User: The target is a polyketide cyclase from Bacteroidales.

Target sequence: MTSFESKTVRIAHSSERVFELLSDLSNLERFKGALNAPGNEKLKITGYNKDSLSIEVSPIGSITFRIIDREPNKTIKFEAENSPLPLNLWIQLVSTGENETASRITVKAELNPFIKPMVSKPLQEGVDKMADMLVILPYE

Starting binder: QSLSELRSKMAILFLLGLLAMLAFLIEFASGSKLAKAAFEIFKDFMDLMDEYYKAVGGDDDDDDDYESDDDDDDPNESFEKLVKKIKKQ

A model of the two together, with the target as the first chain:
Amino acid sequence: MTSFESKTVRIAHSSERVFELLSDLSNLERFKGALNAPGNEKLKITGYNKDSLSIEVSPIGSITFRIIDREPNKTIKFEAENSPLPLNLWIQLVSTGENETASRITVKAELNPFIKPMVSKPLQEGVDKMADMLVILPYE
Amino acid sequence: QSLSELRSKMAILFLLGLLAMLAFLIEFASGSKLAKAAFEIFKDFMDLMDEYYKAVGGDDDDDDDYESDDDDDDPNESFEKLVKKIKKQ
């Protein structure tokens, strides 16, 4: 089991606000006017609810991302549904002040020893970029 | 356009970027013929996220190195300990 942990970022919002936005995938409804953002041409959102988000990725196929565990204001655990390998993602939150949260993203996946060195750098860069994005999301 | 509109696009982009990353992992780990296509989509999303992050005034030089030394199955418990340790300083 290989783990990729992002850098830790500071979010200028309470852990309650961060958790509220990230722990309910139906919040995507607030942003559906932005579904025409650049990059959408290869990916199409095909469905979402509180627990899941489904997309079609051309030419790869359909992927569903599901929240499988919630620790209020602390952790949101995701799973790639129907993945042929164990693959989980956590968004981790720790309150560091009234309007400040420390956050990190962790991905765990089974990678064989020959493939692991080839993907490790892009995956690490990916989780770090996702962590940067957490800082600027519209929590209110 | 407005900063609020850009941040809404970032929320969509964040979710799509996550799924593109997971698609890359799945296709690569499965030895799929589509692994290269999945990687290219993931890379394109990373580049786009960087552009949007900079456009909203994001600062990627503010990298606090909370060195992680955990290898536990519960990564959240280890992260809490690390952050609490730093706060006591």
């Amino acid at each position: 089991m290989t783990s990729f942990e992002s850098k830790t970022v500071r979010i200028a919002h309470s852990s309650e606000r961060v958790f509220e936005l990230l722990s309910d995938l139906s919040n995507l409804e607030r942003f559906k006017g932005a579904l025409n953002a650049p990059g959408n041409e290869k990916l199409k959102i095909t469905g979402y609810n509180k627990d899941s988000l489904s997309i079609e990725v051309s030419p790869i196929g359909s992927i569903t991302f599901r929240i499988i565990d919630r620790e209020p204001n602390k952790t949101i655990k995701f799973e790639a549904e129907n993945s042929p390998l164990p693959l989980n993602l956590w968004i981790q939150l720790v309150s560091t002040g009234e309007n400040e949260t420390a956050s990190r993203i962790t991905v765990k996946a089974e990678l064989n020893p020959f493939i692991k060195p080839m993907v490790s750098k892009p995956l690490q860069e990916g989780v770090d970029k996702m962590a940067d994005m957490l800082v600027i999301l519209p929590y209110e | 356009q407005s900063l609020s509109e850009l941040r809404s696009k970032m929320a969509i982009l964040f979710l799509l970027g996550l799924l593109a990353m997971l698609a890359f992992l799945i296709e690569f780990a499965s030895g799929s013929k589509l692994a290269k296509a999945a990687f290219e989509i993931f890379k394109d999303f990373m580049d786009l996220m960087d552009e949007y992050y900079k456009a909203v005034g994001g600062d990627d030089d503010d990298d606090d190195d909370y060195e992680s030394d955990d290898d536990d199955d519960d990564p959240n418990e280890s992260f809490e300990k690390l952050v609490k340790k730093i706060k006591k300083q």

Expert: All structures and binding effects here are inferred by computation, not observed.

User: Does a binder with F24K, Y53W, D72A and P75V retain, exceed or fall short of the starting design's binding?

Expert: It is predicted to fall far short. The binder shifts, and its residue 24 leaves target Val119 and Pro122 for the Ile60 region. Its positions 72 and 75 lose their backbone hydrogen bonds to the target.

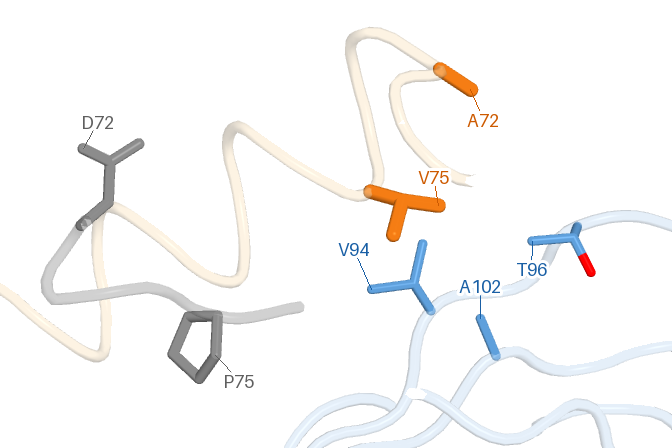
P75V and D72A near target Val94, Thr96 and Ala102, with the old binder laid onto the new pose, old side chains gray, new ones orange and target residues blue. Each close-up shows one of several predicted models, with close polar atoms joined by dashes; a bond that most other predictions lack is treated as absent in the text.

User: I12N, L19I and A23T: keep or toss?

Expert: Either; predicted binding is unaffected, so the start remains the running best. Binder Ile19 still touches target Ile55, Ile63 and Phe65, while binder Asn12 trades some hydrophobic contact for a hydrogen bond to target Phe31's backbone.

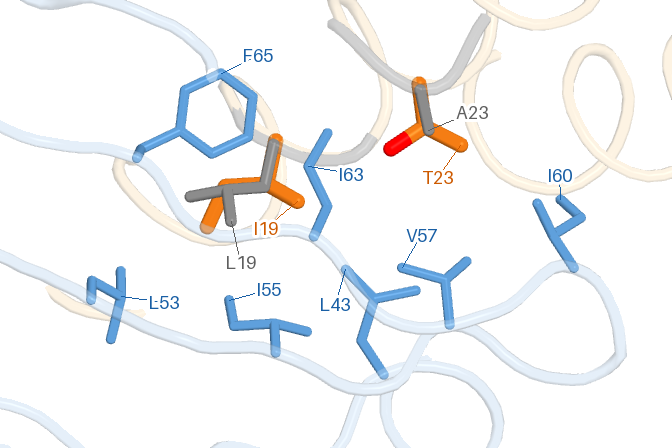
L19I and A23T near target Ile55, Ile60, Ile63 and Phe65.

User: Tell me if I12V, F14L, M21L and F45Y compromise binding.

Expert: Yes, severely, in the prediction. On helix 1, binder Leu14 misses target Ile105 and Leu134, which the phenylalanine reaches, and binder Val12 loses target Phe31. The smaller side chains probably underfill this hydrophobic site.

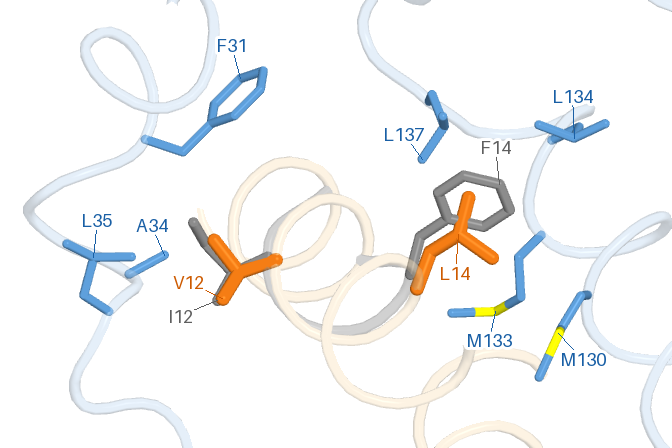
F14L and I12V near target Phe31, Met130, Met133 and Leu134.

User: In what direction, if any, would K9N, L13P, M46F and F79A move binding?

Expert: Sharply downward, by prediction. No reliable pose emerges, so explanations are tentative. Proline may disrupt the binder's helix 1, and alanine removes the ring that lies across target Gln92, Val94 and Arg104.

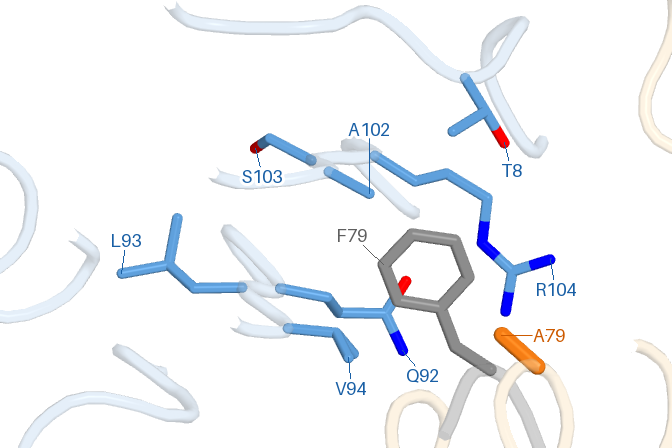
F79A laid onto the earlier design's pose, near target Gln92, Val94 and Arg104.

User: Is binding enhanced by I12R, L19Y, A23P and L34R?

Expert: No, predicted binding is greatly diminished. Binder Tyr19 gains hydrogen bonds to the target's backbone, but binder Arg12 brings charge among target Leu28, Leu35 and Ile45. The mid-helix proline may also cost stability.

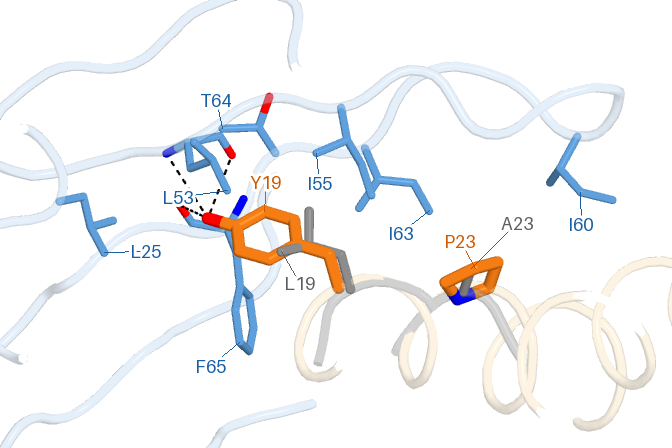
L19Y and A23P near target Leu53, Ile55, Ile63 and Phe65.

User: How do L15K, A29S, F39H and F45Y compare with the running best?

Expert: They retain its predicted binding and aren't carried forward. Binder Lys15 keeps target Leu53 and hydrogen-bonds to Asn27, perhaps accommodating its charge. F45Y is tolerated here, which suggests it isn't the main problem in the third trial.

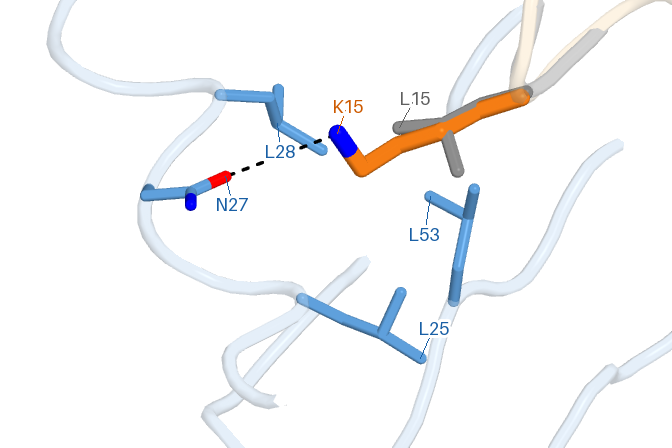
L15K near target Leu25, Asn27 and Leu53.

User: F28L, F45W and M46Q: keep or toss?

Expert: Toss; predicted binding worsens greatly. On helix 2, binder residue 45 swings from target Gly39 and Leu43 to Met130 and Met133, while binder residue 46 leaves target Glu125 and Gly126. The bulky tryptophan may be unsettling this helix's fit.

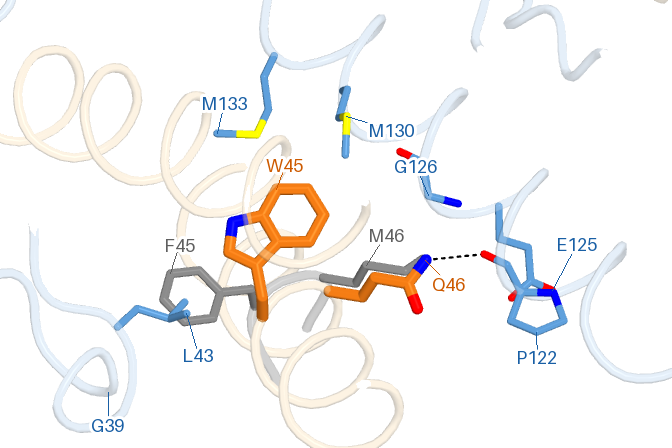
M46Q and F45W near target Leu43, Glu125, Met130 and Met133.

User: Do A11G, L16N, A29S and L48Y compromise binding?

Expert: Yes, predicted binding is compromised. Binder Gly11 gives up alanine's packing against target Phe31 and Pro138, and polar binder Asn16 loses target Ile45. Both thin the hydrophobic contact, and glycine also tends to loosen helices.

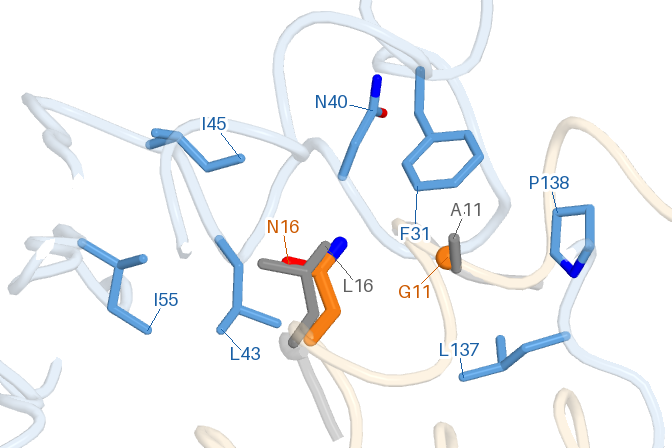
L16N and A11G near target Phe31, Leu43, Ile45 and Pro138.

User: Which way would L18F, A23G, D64E and V83I move binding?

Expert: Downward, as modelled. Binder Phe18 keeps target Phe65 and Met130 and adds Leu89 and Ile105, so its contacts don't explain the decline. Crowding, or glycine's flexibility within the helix, may contribute.

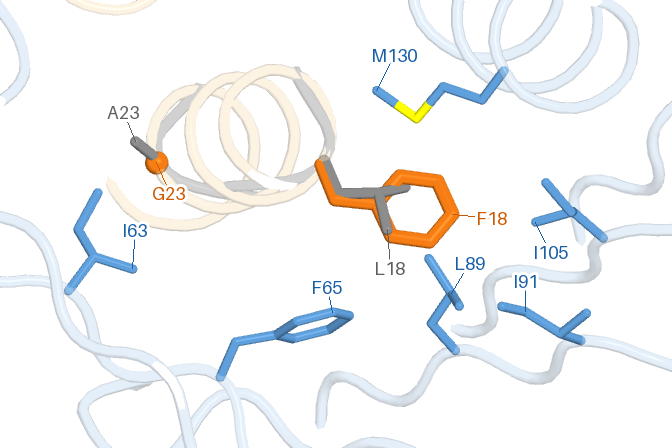
L18F and A23G near target Ile63, Phe65, Leu89 and Met130.

User: Is binding enhanced by L25F, L34F, M46R and D64E?

Expert: No, computed binding is much diminished. Binder Phe25 additionally reaches target Ala109 and Leu111, and binder Arg46 forms a salt bridge with target Glu125 while leaving Gly126. These contacts offer no clear cause.

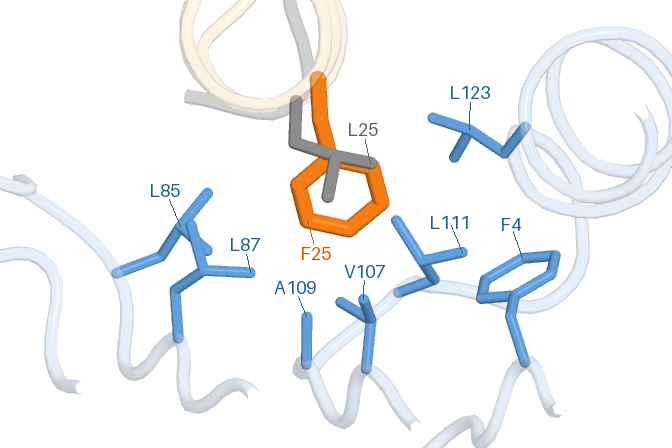
L25F near target Leu87, Ala109, Leu111 and Leu123.

User: Do L34K, P75K, F79N and E80F retain, exceed or fall short of the running best's binding?

Expert: They are predicted to retain it, so the running best stands. Binder Asn79 nearly leaves the target, but binder Phe80 takes over the patch around target Gln92, Val94 and Arg104. A ring from either position seems to serve.

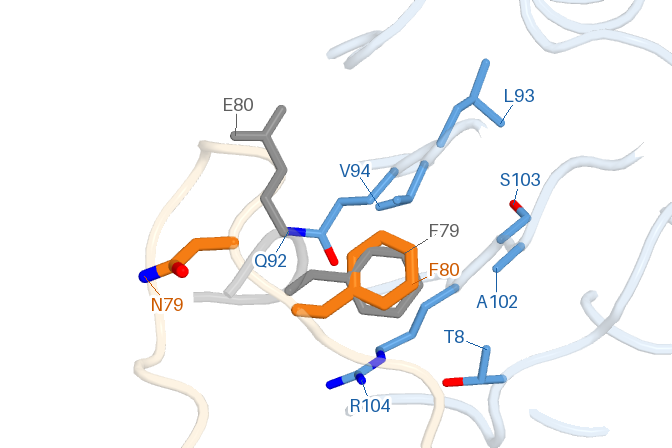
F79N and E80F near target Thr8, Gln92, Val94 and Arg104.

User: L19F, I41Y and D73E: keep or toss?

Expert: Toss; predicted binding worsens. Binder Phe19 meets the same target residues as leucine, and binder Tyr41 adds a hydrogen bond to target Ser58's backbone. The cause is unclear, though the pocket around target Ile55 and Phe65 may prefer aliphatic side chains.

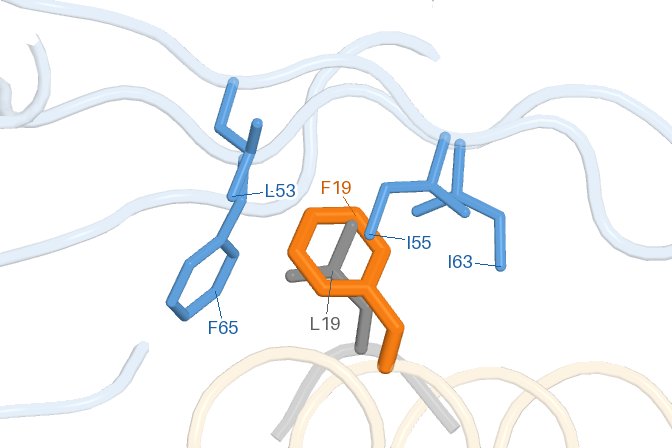
L19F near target Leu53, Ile55, Ile63 and Phe65.

User: Tell me if M10I, F14M, F45W and D72S compromise binding.

Expert: Yes, a large loss is predicted. Binder Met14 misses target Ile105 and Leu137, and binder Trp45 again turns toward target Met130. Both echo earlier losses, though neither mutation is tested alone.

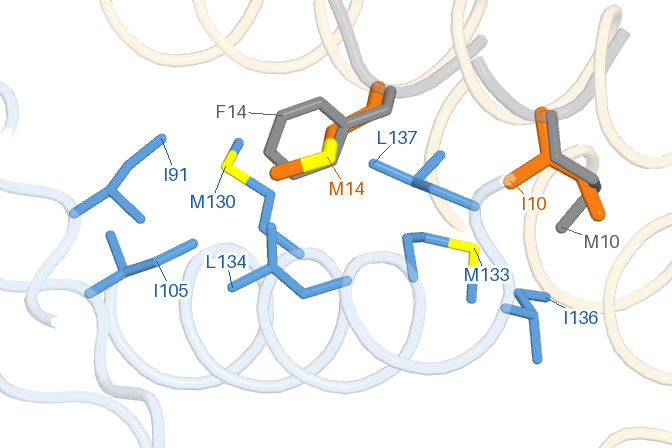
F14M and M10I near target Ile105, Met133, Ile136 and Leu137.

User: In what direction would S8E, F45Q, D62Y and N76Q move binding?

Expert: Upward, by prediction, and all four join the running best. On helix 3, binder Gln76 keeps asparagine's hydrogen bond to target Thr75 and adds bonds to Gln92 and the backbones of Lys74 and Leu93. Its longer reach may help, but the credit can't be separated. Binder Gln45 still touches target Leu43.

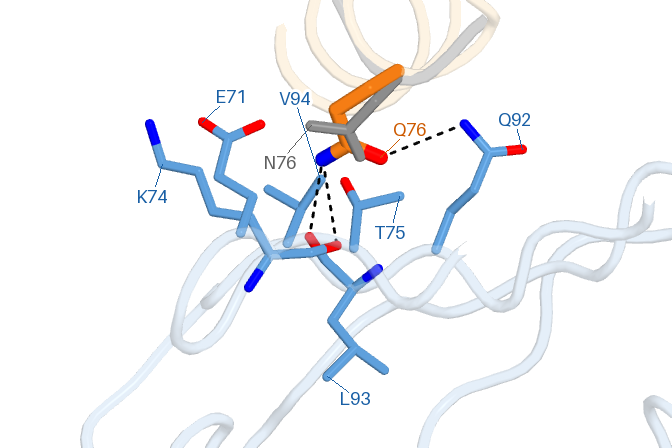
N76Q near target Lys74, Thr75, Gln92 and Leu93.

User: Is binding enhanced by M10A, A37K and F79Y?

Expert: Yes, predicted binding is enhanced, and all three are carried forward. Binder Tyr79 keeps most of the ring's packing and adds hydrogen bonds to target Thr8 and the backbones of Ser103 and Arg104. That plausibly helps, even as binder Ala10 loses target Met133 and binder Lys37 nears the like charge of target Lys42.

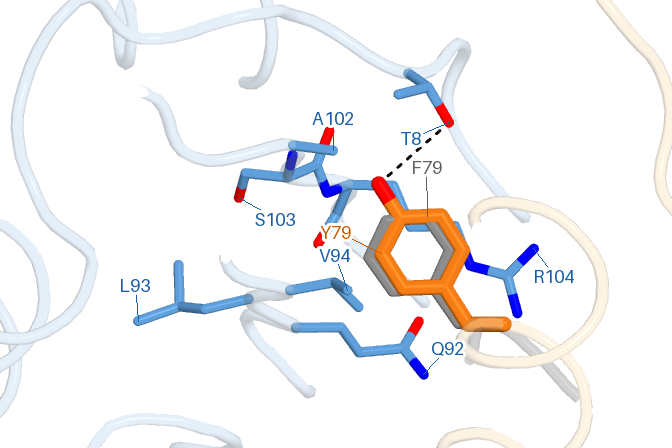
F79Y near target Thr8, Ser103 and Arg104.

User: How do E8D, F14A, F24W and I41S compare with the running best?

Expert: They fall far short of its predicted binding. Binder Ala14 touches only target Met133, probably leaving the phenylalanine's pocket hollow. The pose shifts, and binder Trp24 abandons target Val119 and Pro122, as lysine does there.

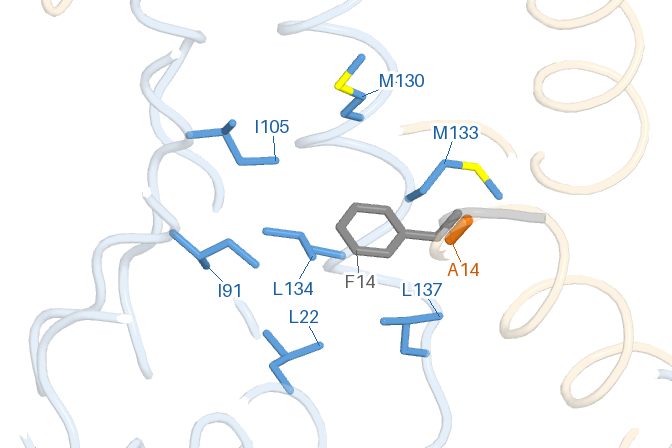
F14A near target Ile91, Ile105, Met130 and Met133.

User: L15F, A38L, F42I and Y66F: keep or toss?

Expert: Toss; modelled binding worsens. Binder Phe15 has the same target neighbors as leucine, but binder Ile42 no longer rests on target Pro122 and Gly126. A flat ring may suit the shallow surface at that glycine better.

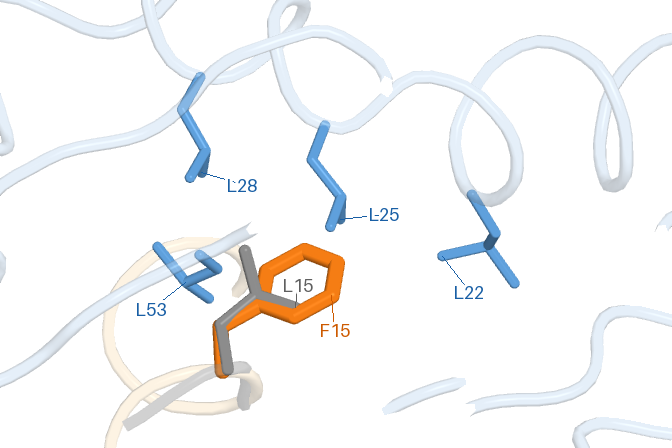
L15F near target Leu25, Leu28 and Leu53.

User: Do F28V, L34Y and S78R compromise binding?

Expert: No, predicted binding is intact, and the running best stays. Binder Val28 keeps target Met118 and Val119, so a ring seems optional there. Binder Arg78 pairs with target Glu5 but approaches target Arg104, effects that may cancel.

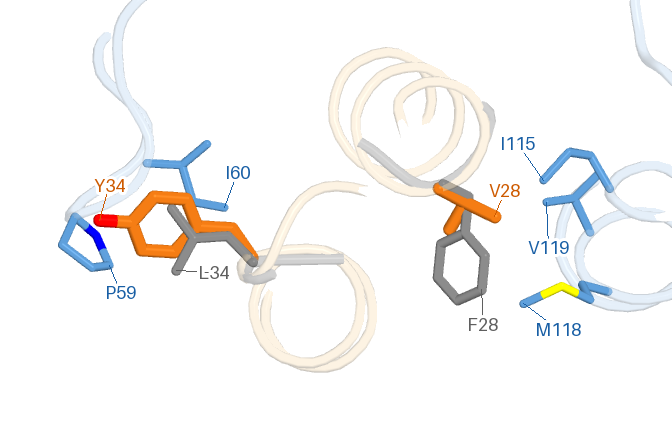
F28V and L34Y near target Ile60, Met118 and Val119.

User: Which way would L15M, I41H and D50A move binding?

Expert: Downward, in the prediction. Binder Ala50 loses the salt bridge to target Lys129, and binder Met15 loses target Leu28. Binder His41 trades contact with target Lys42 for a hydrogen bond to Ser58's backbone, apparently too little to compensate.

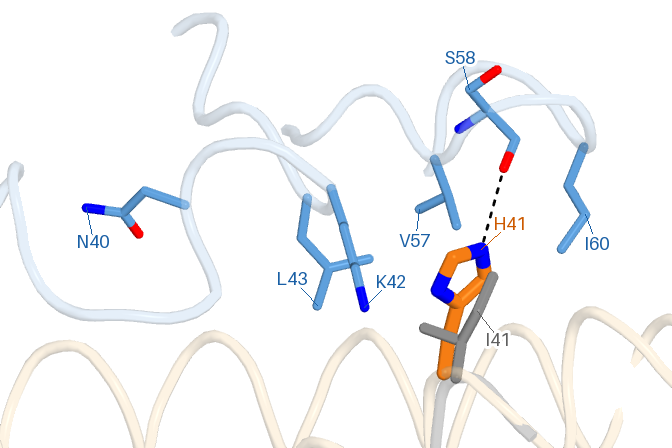
I41H near target Lys42, Leu43, Val57 and Ser58.

User: Which design is best overall?

Expert: The one combining S8E, M10A, A37K, F45Q, D62Y, N76Q and F79Y. Its interface is confidently modelled, and it is predicted to bind far better than the start.

Final binder: QSLSELREKAAILFLLGLLAMLAFLIEFASGSKLAKKAFEIFKDQMDLMDEYYKAVGGDDDYDDDYESDDDDDDPQESYEKLVKKIKKQ

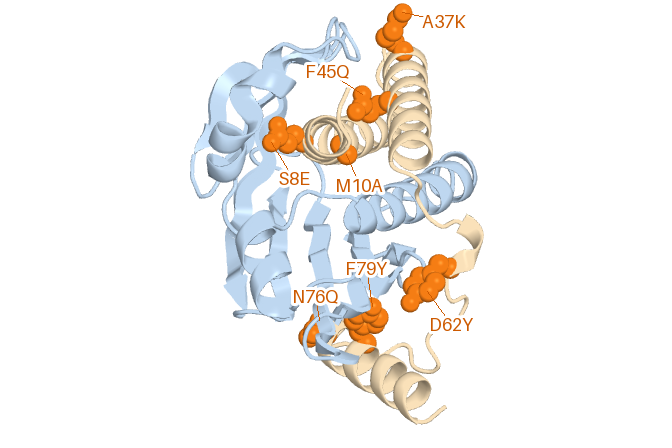
The final complex, with the target pale blue, the binder pale orange and side chains that differ from the start as orange spheres.

User: What does this target want from a binder?

Expert: The predictions favor a hydrophobic helix 1, with binder Phe14 against target Ile105, Met130 and Leu134, binder Phe24 on target Val119 and Pro122, and aliphatic side chains at binder positions 16, 18, 19 and 25. On helix 2, they favor binder Ile41, Phe42 and Met46, plus Asp50 opposite target Lys129. On helix 3, they favor a ring over target Val94 and Arg104, with binder Tyr79 and Gln76 supplying hydrogen bonds.

They disfavor shrinking binder Phe14, proline or glycine within helix 1, rings at binder positions 18, 19 and 25, and tryptophan at 45. Because mutations come in groups, each preference is an inference, and extra contacts alone don't ensure better predicted binding.